The target is an acyl-CoA thioesterase from Ignavibacteria.

Target sequence: MYKSKRKINFYDCDPAGILFYAKIYELCHSAYEEMIQSFDLKEDYWSNEDYIVPIIHSEATYHKPFVYNSFAVIELAVESISSSAFKLAYACKNENGNLCVEVKTTHVFVDKKTWKKKQIKDDVRAGLFHHINK

Starting minibinder sequence: SKKINEEIKERSYDIGDEVQELLKEMKDLGMDKAIVDGLFSSLEAFYIAMYKATKEKTIRALEATVKALLETAKALLEEVKQ

Predicted starting complex, target first:
């Protein structure tokens, strides 16, 4: 599991002072970027000549609001790994440990030259498995 | 030889993916947590070792290792279902 902490700023919120629903994806993506950076890959995962890793599905379930000037604790785990795809699960908690938002995303490795699915690179696979949801 | 090494790695990762699914099923069926966690650690060690492996002899040995892990997982899963 990878853990990240993010401040909820005034400009992230609607007029009621509640985190705008779409901003949760931005916060989650930042955690995903941090986790990938922790793999210390030799290639640039985000920009290389071999592959891209698009998100092909995303969903969020909202249980409790985040309010401005508070913190979100994002717990990121790898839910599953297959040949060319992996799923991420985010448990977004407030400072009291209460689950506020659940986010799930599906990612697929795609060959840049052929635009077909390709197998997850073995260094990325090892890094992802380190965070597998046991 | 690079081509054969890639082929062995790819089919071994498919075996690893199958082991992953069996371990999750064993957990859901209430297998001892220490046993399940130990098997997850073995699978992680396999992924790390295989990613770093460059020689065909090493790669084939690691393939044999993940195949043995698969057979272990299958046997334990069958036992917990009884």
């Amino acid at each position: 599991m990878y853990k990240s902490k993010r401040k909820i700023n005034f400009y992230d919120c609607d007029p009621a002072g509640i985190l705008f629903y779409a901003k949760i994806y931005e916060l989650c993506h930042s955690a995903y970027e941090e986790m990938i950076q922790s793999f210390d890959l030799k290639e640039d995962y985000w920009s290389n000549e071999d592959y891209i890793v698009p998100i092909i599905h995303s969903e969020a379930t909202y249980h409790k609001p985040f309010v401005y000037n508070s913190f979100a604790v994002i717990e990121l785990a790898v839910e599953s790994i297959s040949s060319s795809a992996f799923k991420l699960a985010y448990a977004c908690k407030n400072e009291n440990g209460n689950l506020c938002v659940e986010v799930k995303t599906t990612h697929v490795f795609v060959d840049k030259k052929t635009w077909k699915k390709k197998q997850i690179k073995d260094d990325v696979r090892a890094g992802l498995f380190h965070h597998i949801n046991k | 030889s690079k081509k054969i090494n890639e082929e062995i790695k790819e089919r071994s990762y498919d075996i690893g993916d199958e082991v992953q699914e069996l371990l999750k099923e064993m957990k859901d069926l209430g297998m001892d947590k220490a046993i399940v966690d130990g098997l997850f650690s073995s699978l992680e060690a396999f992924y790390i070792a295989m990613y770093k492996a460059t020689k065909e002899k090493t790669i084939r040995a690691l393939e044999a290792t993940v195949k043995a892990l698969l057979e272990t997982a299958k046997a334990l899963l069958e036992e917990v279902k009884q």

All structures and binding effects described here are computed predictions, not measurements.

## Variant 1: Phe40Leu

Phe40, on the binder's second helix, rests against the target's Phe129, Ile132 and Lys134. Does Phe40Leu damage binding?

It does; predicted binding suffers badly, and no reliable pose emerges. Leucine is still hydrophobic, but probably cannot cover this patch as the broad ring does. The starting design remains the parent, the best design so far, on which each new variant is built.

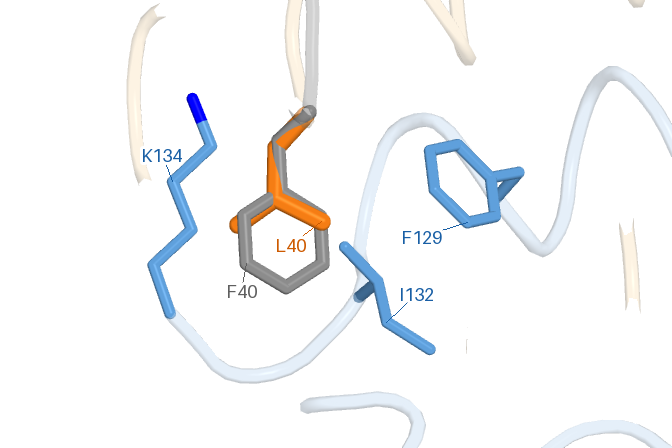
Phe40Leu beside target Phe129, Ile132 and Lys134, with the old side chain in gray, the new one in orange and target residues in blue. Only one of the repeated predictions is pictured each time, with dashes for its possible hydrogen bonds; the description keeps to bonds found in a majority of the models.

## Variant 2: Glu44Asp

Glu44, on the second helix, lies against target Phe129 and His130 and hydrogen-bonds to the histidine. Is Glu44Asp a help, a hindrance, or neither?

Neither, really, by prediction, so the parent stays. Aspartate keeps the same contacts, and binder Tyr51 picks up target Ala126. The shorter acid apparently reaches far enough.

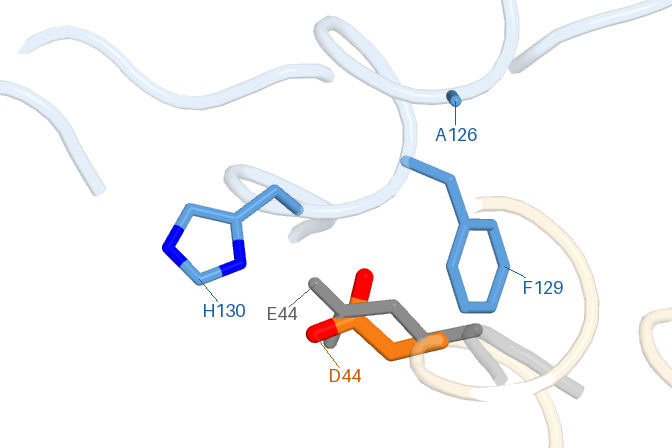
Glu44Asp with target Ala126, Phe129 and His130.

## Variant 3: Gln20Ser

On the binder's first helix, Gln20 hydrogen-bonds to the backbone of target Ile81 and touches Phe129. What impact does Gln20Ser have on binding strength?

Predicted strength decreases, and Gln20 is kept. The variant cannot be placed with confidence, but serine is probably too short to reach that backbone.

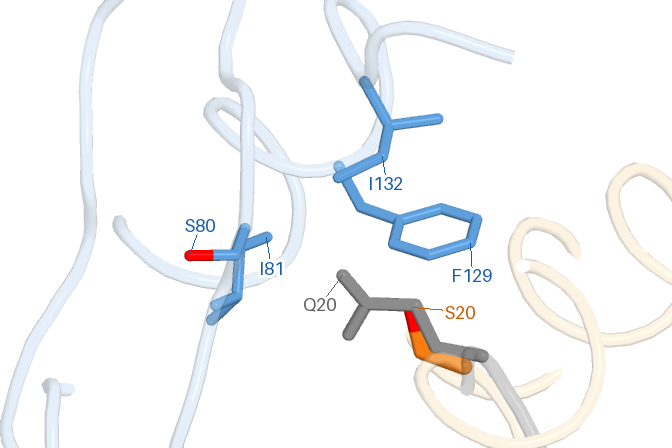
Gln20Ser with target Ser80, Ile81, Phe129 and Ile132.

## Variant 4: Phe40Glu

Phe40Glu puts an acid where the binder's ring meets target Phe129, Ile132 and Lys134. Would you expect it to help engagement?

No, it should hinder engagement severely, and it is dropped. No dependable pose results. Any attraction to the lysine seems a poor exchange for nonpolar cover over the other two residues.

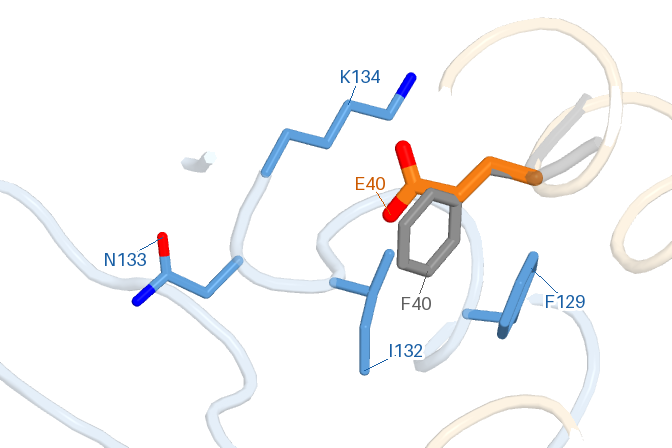
Phe40Glu with target Phe129, Ile132, Asn133 and Lys134.

## Variant 5: Tyr13Trp

Tyr13, on the first helix, lies against target Asp122 and Arg125 and hydrogen-bonds to the aspartate. Does Tyr13Trp damage binding?

It does; modelled binding suffers greatly, so tyrosine stays. The bound arrangement is uncertain, but tryptophan lacks the hydroxyl and may be too bulky for this spot.

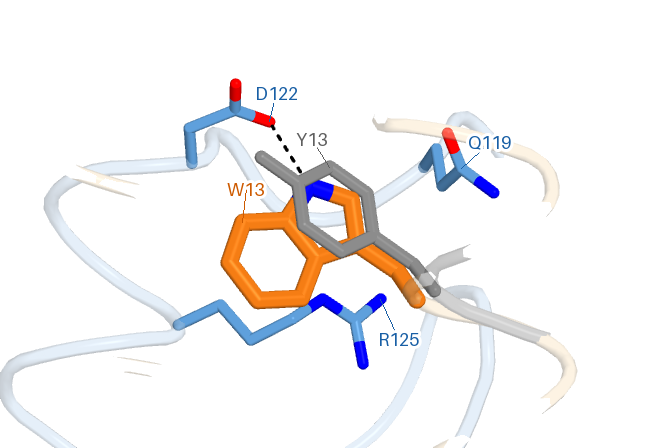
Tyr13Trp with target Gln119, Asp122 and Arg125.

## Variant 6: Asp37Arg

Asp37, on the second helix, only grazes target Lys134. What is your verdict on Asp37Arg: help, hindrance, or neither?

A major predicted hindrance, and it is discarded. No trustworthy pose emerges, and so faint an original contact hardly explains the loss. One possibility is that arginine repels the target's lysine where aspartate offered a distant attraction.

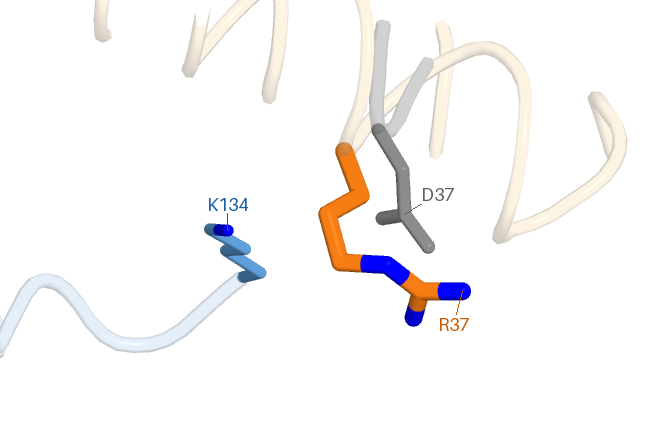
Asp37Arg, laid onto the parent's pose, near target Lys134.

## Variant 7: Asp14Ala

Asp14, on the first helix, makes only glancing contact with target Ser83 and Gln119. How does Asp14Ala affect binding strength?

Computed strength is essentially unaffected, and the parent stands. Alanine has no consistent contact with the target, and the acid it replaces seems to contribute little.

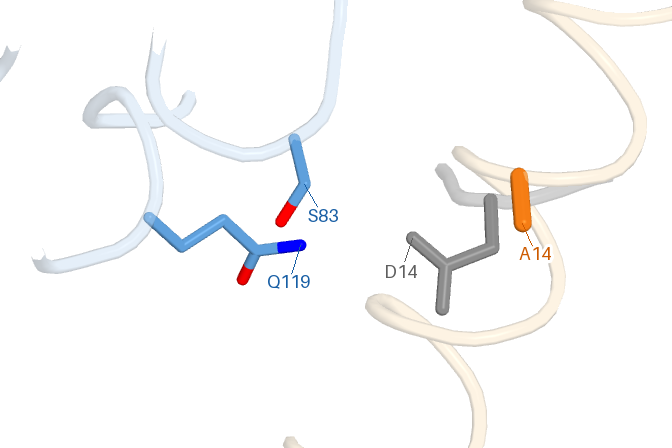
Asp14Ala with target Ser83 and Gln119.

## Variant 8: Tyr51Ala

Tyr51, on the second helix, presses against Asp122 and Asp123 in a target helix. Would you expect Tyr51Ala to help the binder engage?

Yes, it is predicted to help greatly, and this variant becomes the parent. Alanine touches only Asp122 of that pair. The ring probably crowds the two acids or screens them from water, whereas a methyl group lets the helices settle together. A contact is not necessarily a favorable one.

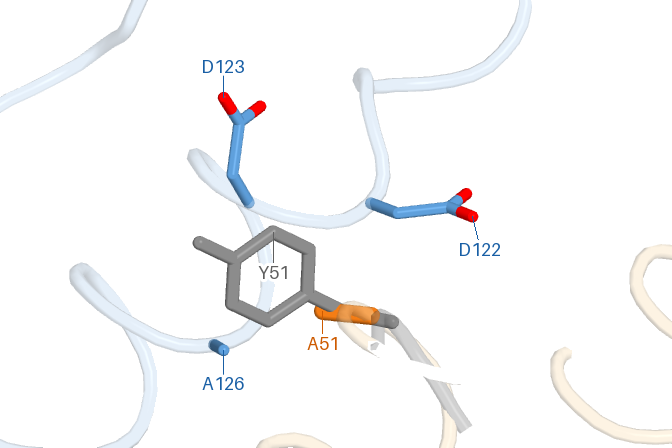
Tyr51Ala with target Asp122, Asp123 and Ala126.

## Variant 9: Lys9Glu

Lys9, on the first helix, forms a salt bridge with target Asp122. Is Lys9Glu damaging to binding?

It is; predicted binding suffers heavily, so lysine is retained. The glutamate sits close to target Asp122, and binder Glu10 loses contact with target Gln119. Turning attraction into repulsion is the likely cause.

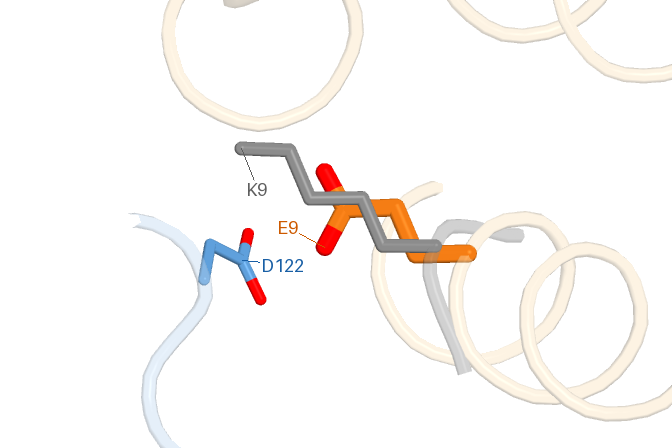
Lys9Glu with target Asp122.

## Variant 10: Leu43Lys

Leu43, on the second helix, leans on the ring of target Phe129. Does Leu43Lys help, hinder, or do neither?

It hinders predicted binding severely and is set aside. The variant finds no convincing pose. Lysine probably pays a high price for burying its charge against a nonpolar ring that leucine fits well.

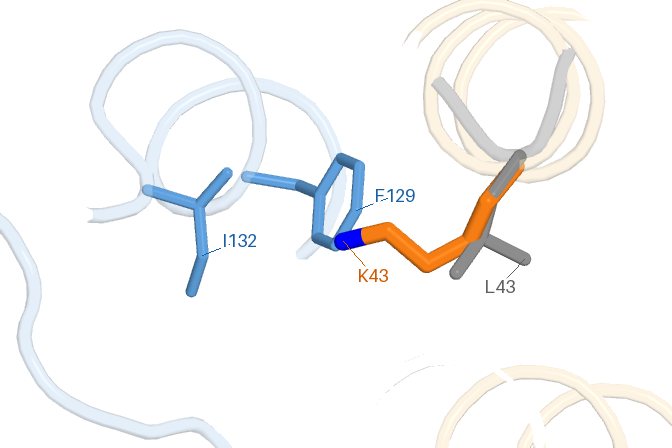
Leu43Lys, laid onto the parent's pose, near target Phe129 and Ile132.

## Variant 11: Ala51Phe

The parent's Ala51 sits against target Asp122. What does Ala51Phe do to binding strength?

Predicted strength falls steeply, with no reliable pose, and alanine stays. Both phenylalanine and tyrosine fare far worse than alanine here, which suggests that the trouble is the ring's bulk rather than tyrosine's hydroxyl.

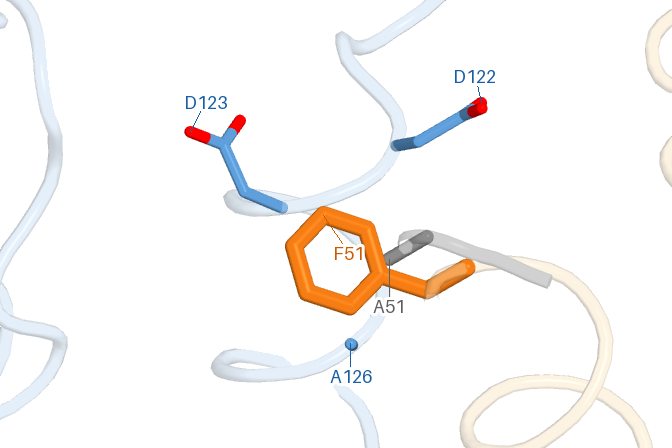
Ala51Phe with target Asp122, Asp123 and Ala126.

## Variant 12: Asp17His

Asp17, on the first helix, has three target partners: it touches Ser82, hydrogen-bonds to the Ser83 backbone and forms a salt bridge with Arg125. Should Asp17His help engagement?

No, it is expected to hinder it, and aspartate is kept. Histidine trades those contacts for a hydrogen bond to the backbone of target Ile81. Binder Gln20 loses its own bond there and gains contact with target Ile132. The rearrangement apparently cannot repay the lost polar network.

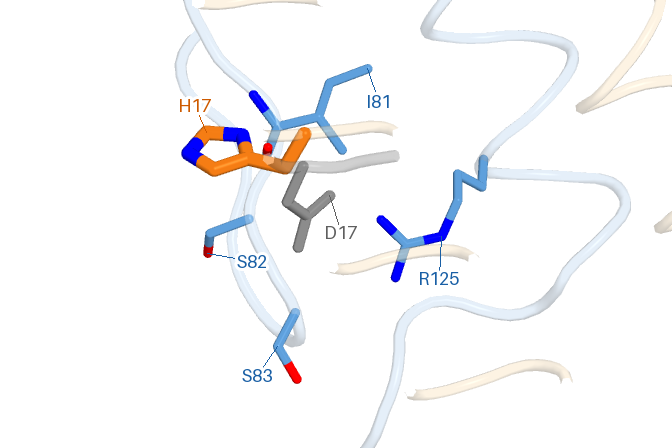
Asp17His with target Ile81, Ser82, Ser83 and Arg125.

## Variant 13: Ser41Asp

Ser41, on the second helix, has no lasting contact with the target. Does Ser41Asp damage binding?

It doesn't; predicted binding improves, and the new parent carries Asp41 along with Ala51. The aspartate forms a salt bridge with target Lys134. The gain likely comes from giving an idle position a partner of opposite charge.

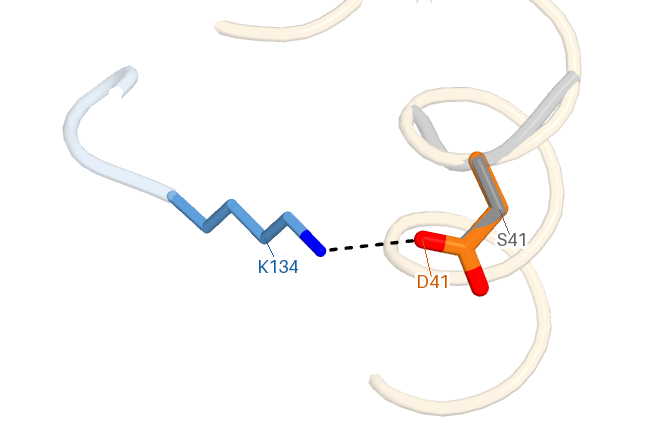
Ser41Asp with target Lys134.

## Variant 14: Ile48Ser

Ile48, on the second helix, just brushes target Ala126. Would you call Ile48Ser a help, a hindrance, or neither?

A hindrance, by prediction, so isoleucine stays. Serine brushes the same residue, and binder Gln20 regains a contact with target Phe129 that the current parent lacks. These contacts do not explain the loss; perhaps isoleucine supports the helix or shelters the interface edge.

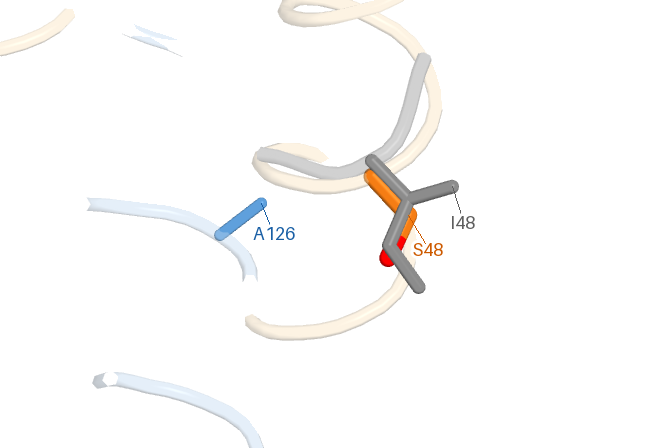
Ile48Ser with target Ala126.

## Variant 15: Lys9Asn

Lys9Asn puts a short, neutral amide in place of the binder lysine that pairs with target Asp122. What is the impact on binding strength?

Computed strength drops sharply, and the parent is unchanged. Asparagine scarcely reaches the acid. Binder Glu10 leaves target Gln119 and binder Asp17 loses its bond to the target's Ser83 backbone, although binder Gln20 meets target Phe129. Since neutralizing and reversing the charge both cost so much, the salt bridge itself appears important.

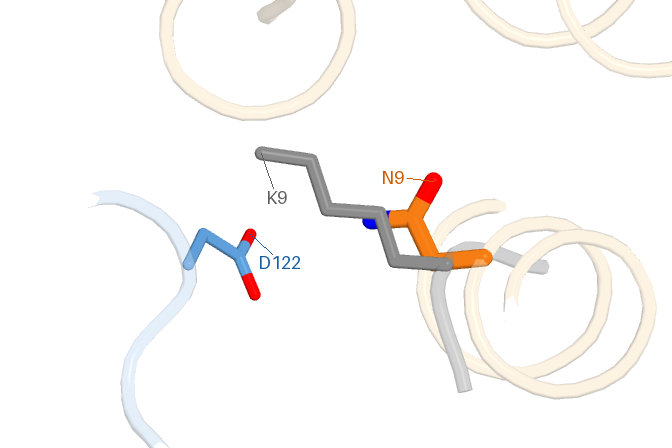
Lys9Asn with target Asp122.

## Variant 16: Lys24Arg

Lys24, on the first helix, hydrogen-bonds to the backbone of target Glu79. Would you expect Lys24Arg to aid engagement?

No, it is predicted to hinder it and is not adopted. Arginine bonds instead to the backbone of target Asn133, while binder Gln20 gains contact with target Phe129. The swap does not clearly explain the loss, though the larger charged group may suit this loop poorly.

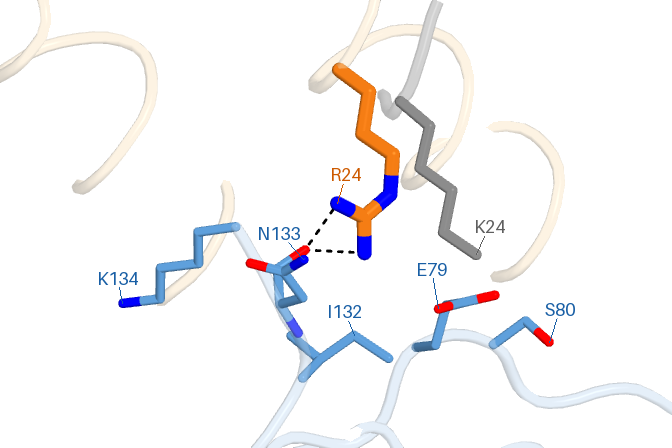
Lys24Arg with target Glu79, Ser80, Ile132, Asn133 and Lys134.

## Variant 17: Lys24Phe

Lys24Phe replaces the same binder lysine, bonded to the backbone of target Glu79, with an aromatic ring. Does it harm binding?

It doesn't; modelled binding improves, and Phe24 joins Asp41 and Ala51 in the parent. The ring lies against target Ile132 and Asn133, and binder Lys27 gains a hydrogen bond to the backbone of that asparagine. Nonpolar packing on this loop seems worth more than the hydrogen bond made by either lysine or arginine at position 24.

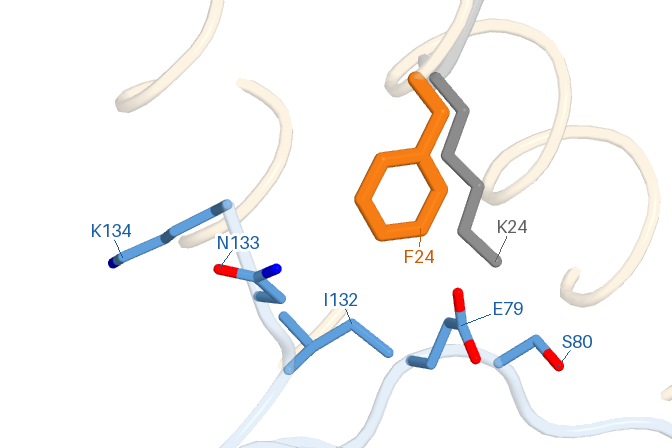
Lys24Phe with target Glu79, Ser80, Ile132, Asn133 and Lys134.

## Variant 18: Leu43Phe

Binder Leu43 rests on target Phe129. What is your verdict on Leu43Phe: help, hindrance, or neither?

A large predicted hindrance, so leucine remains. The new ring still meets target Phe129, and the contacts alone do not account for the drop. Given that lysine also fares badly, the site probably needs leucine's size and shape as well as its nonpolar character.

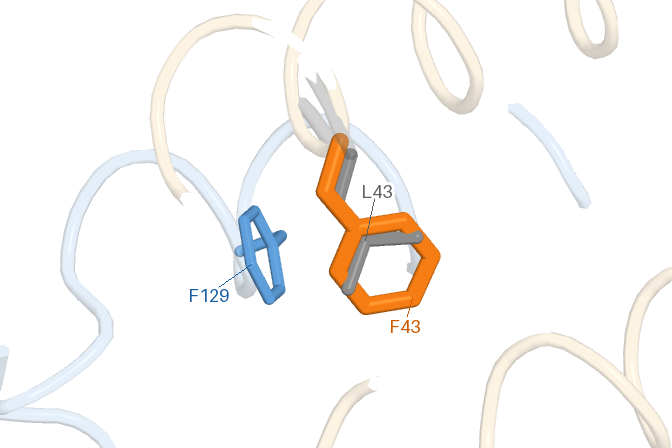
Leu43Phe with target Phe129.

## Variant 19: Glu10Phe

Glu10, on the first helix, lies alongside target Gln119. How does Glu10Phe affect binding strength?

Predicted strength is about the same, and the mutation is not carried forward. Phenylalanine touches the same glutamine, suggesting that this contact depends little on side-chain chemistry.

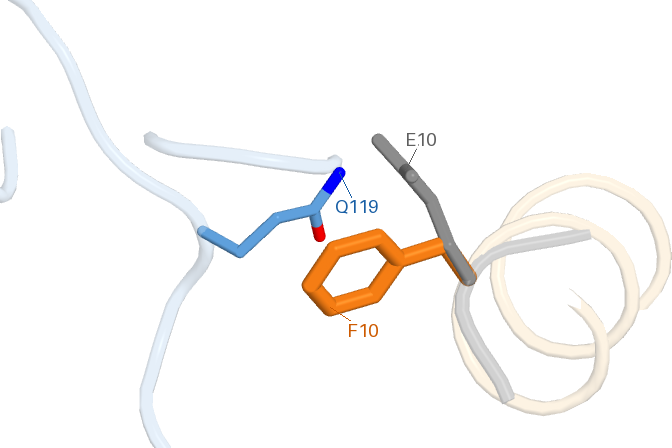
Glu10Phe with target Gln119.

## The best design and what the target wants

The best design carries Lys24Phe, Ser41Asp and Tyr51Ala. It is predicted to bind far better than the start, with a confidently modelled interface.

Final sequence: SKKINEEIKERSYDIGDEVQELLFEMKDLGMDKAIVDGLFDSLEAFYIAMAKATKEKTIRALEATVKALLETAKALLEEVKQ

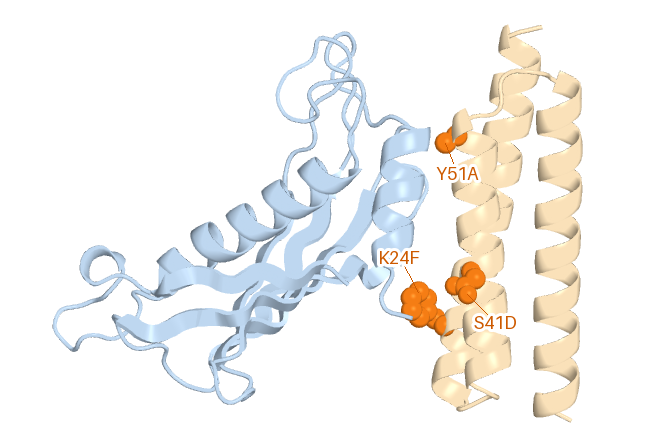
The whole final complex, with the target in pale blue, the binder in pale orange and the side chains that differ from the start as orange spheres.

The predictions favor well-fitted nonpolar cover over target Phe129 and Ile132, supplied by phenylalanine at binder positions 24 and 40 and leucine at 43. Binder Tyr47 also lies across target Arg125, Ala126 and Phe129, although no variant tests it.

Around this patch, they favor matched charges: binder Lys9 with target Asp122, binder Asp17 with target Arg125, and binder Asp41 with target Lys134. The binder's Tyr13, Gln20 and untested Lys27 add hydrogen bonds, the latter two to the target's backbone. Binder position 51 does best small, and 48 prefers isoleucine to serine, while 10, 14 and 44 tolerate the substitutions tried.

On the binder, the predictions argue against aromatic rings at 43 and 51, charges at 40 and 43, arginine at 24 and 37, tryptophan at 13, smaller side chains at 20 and 40, and losing the salt bridges at 9 and 17.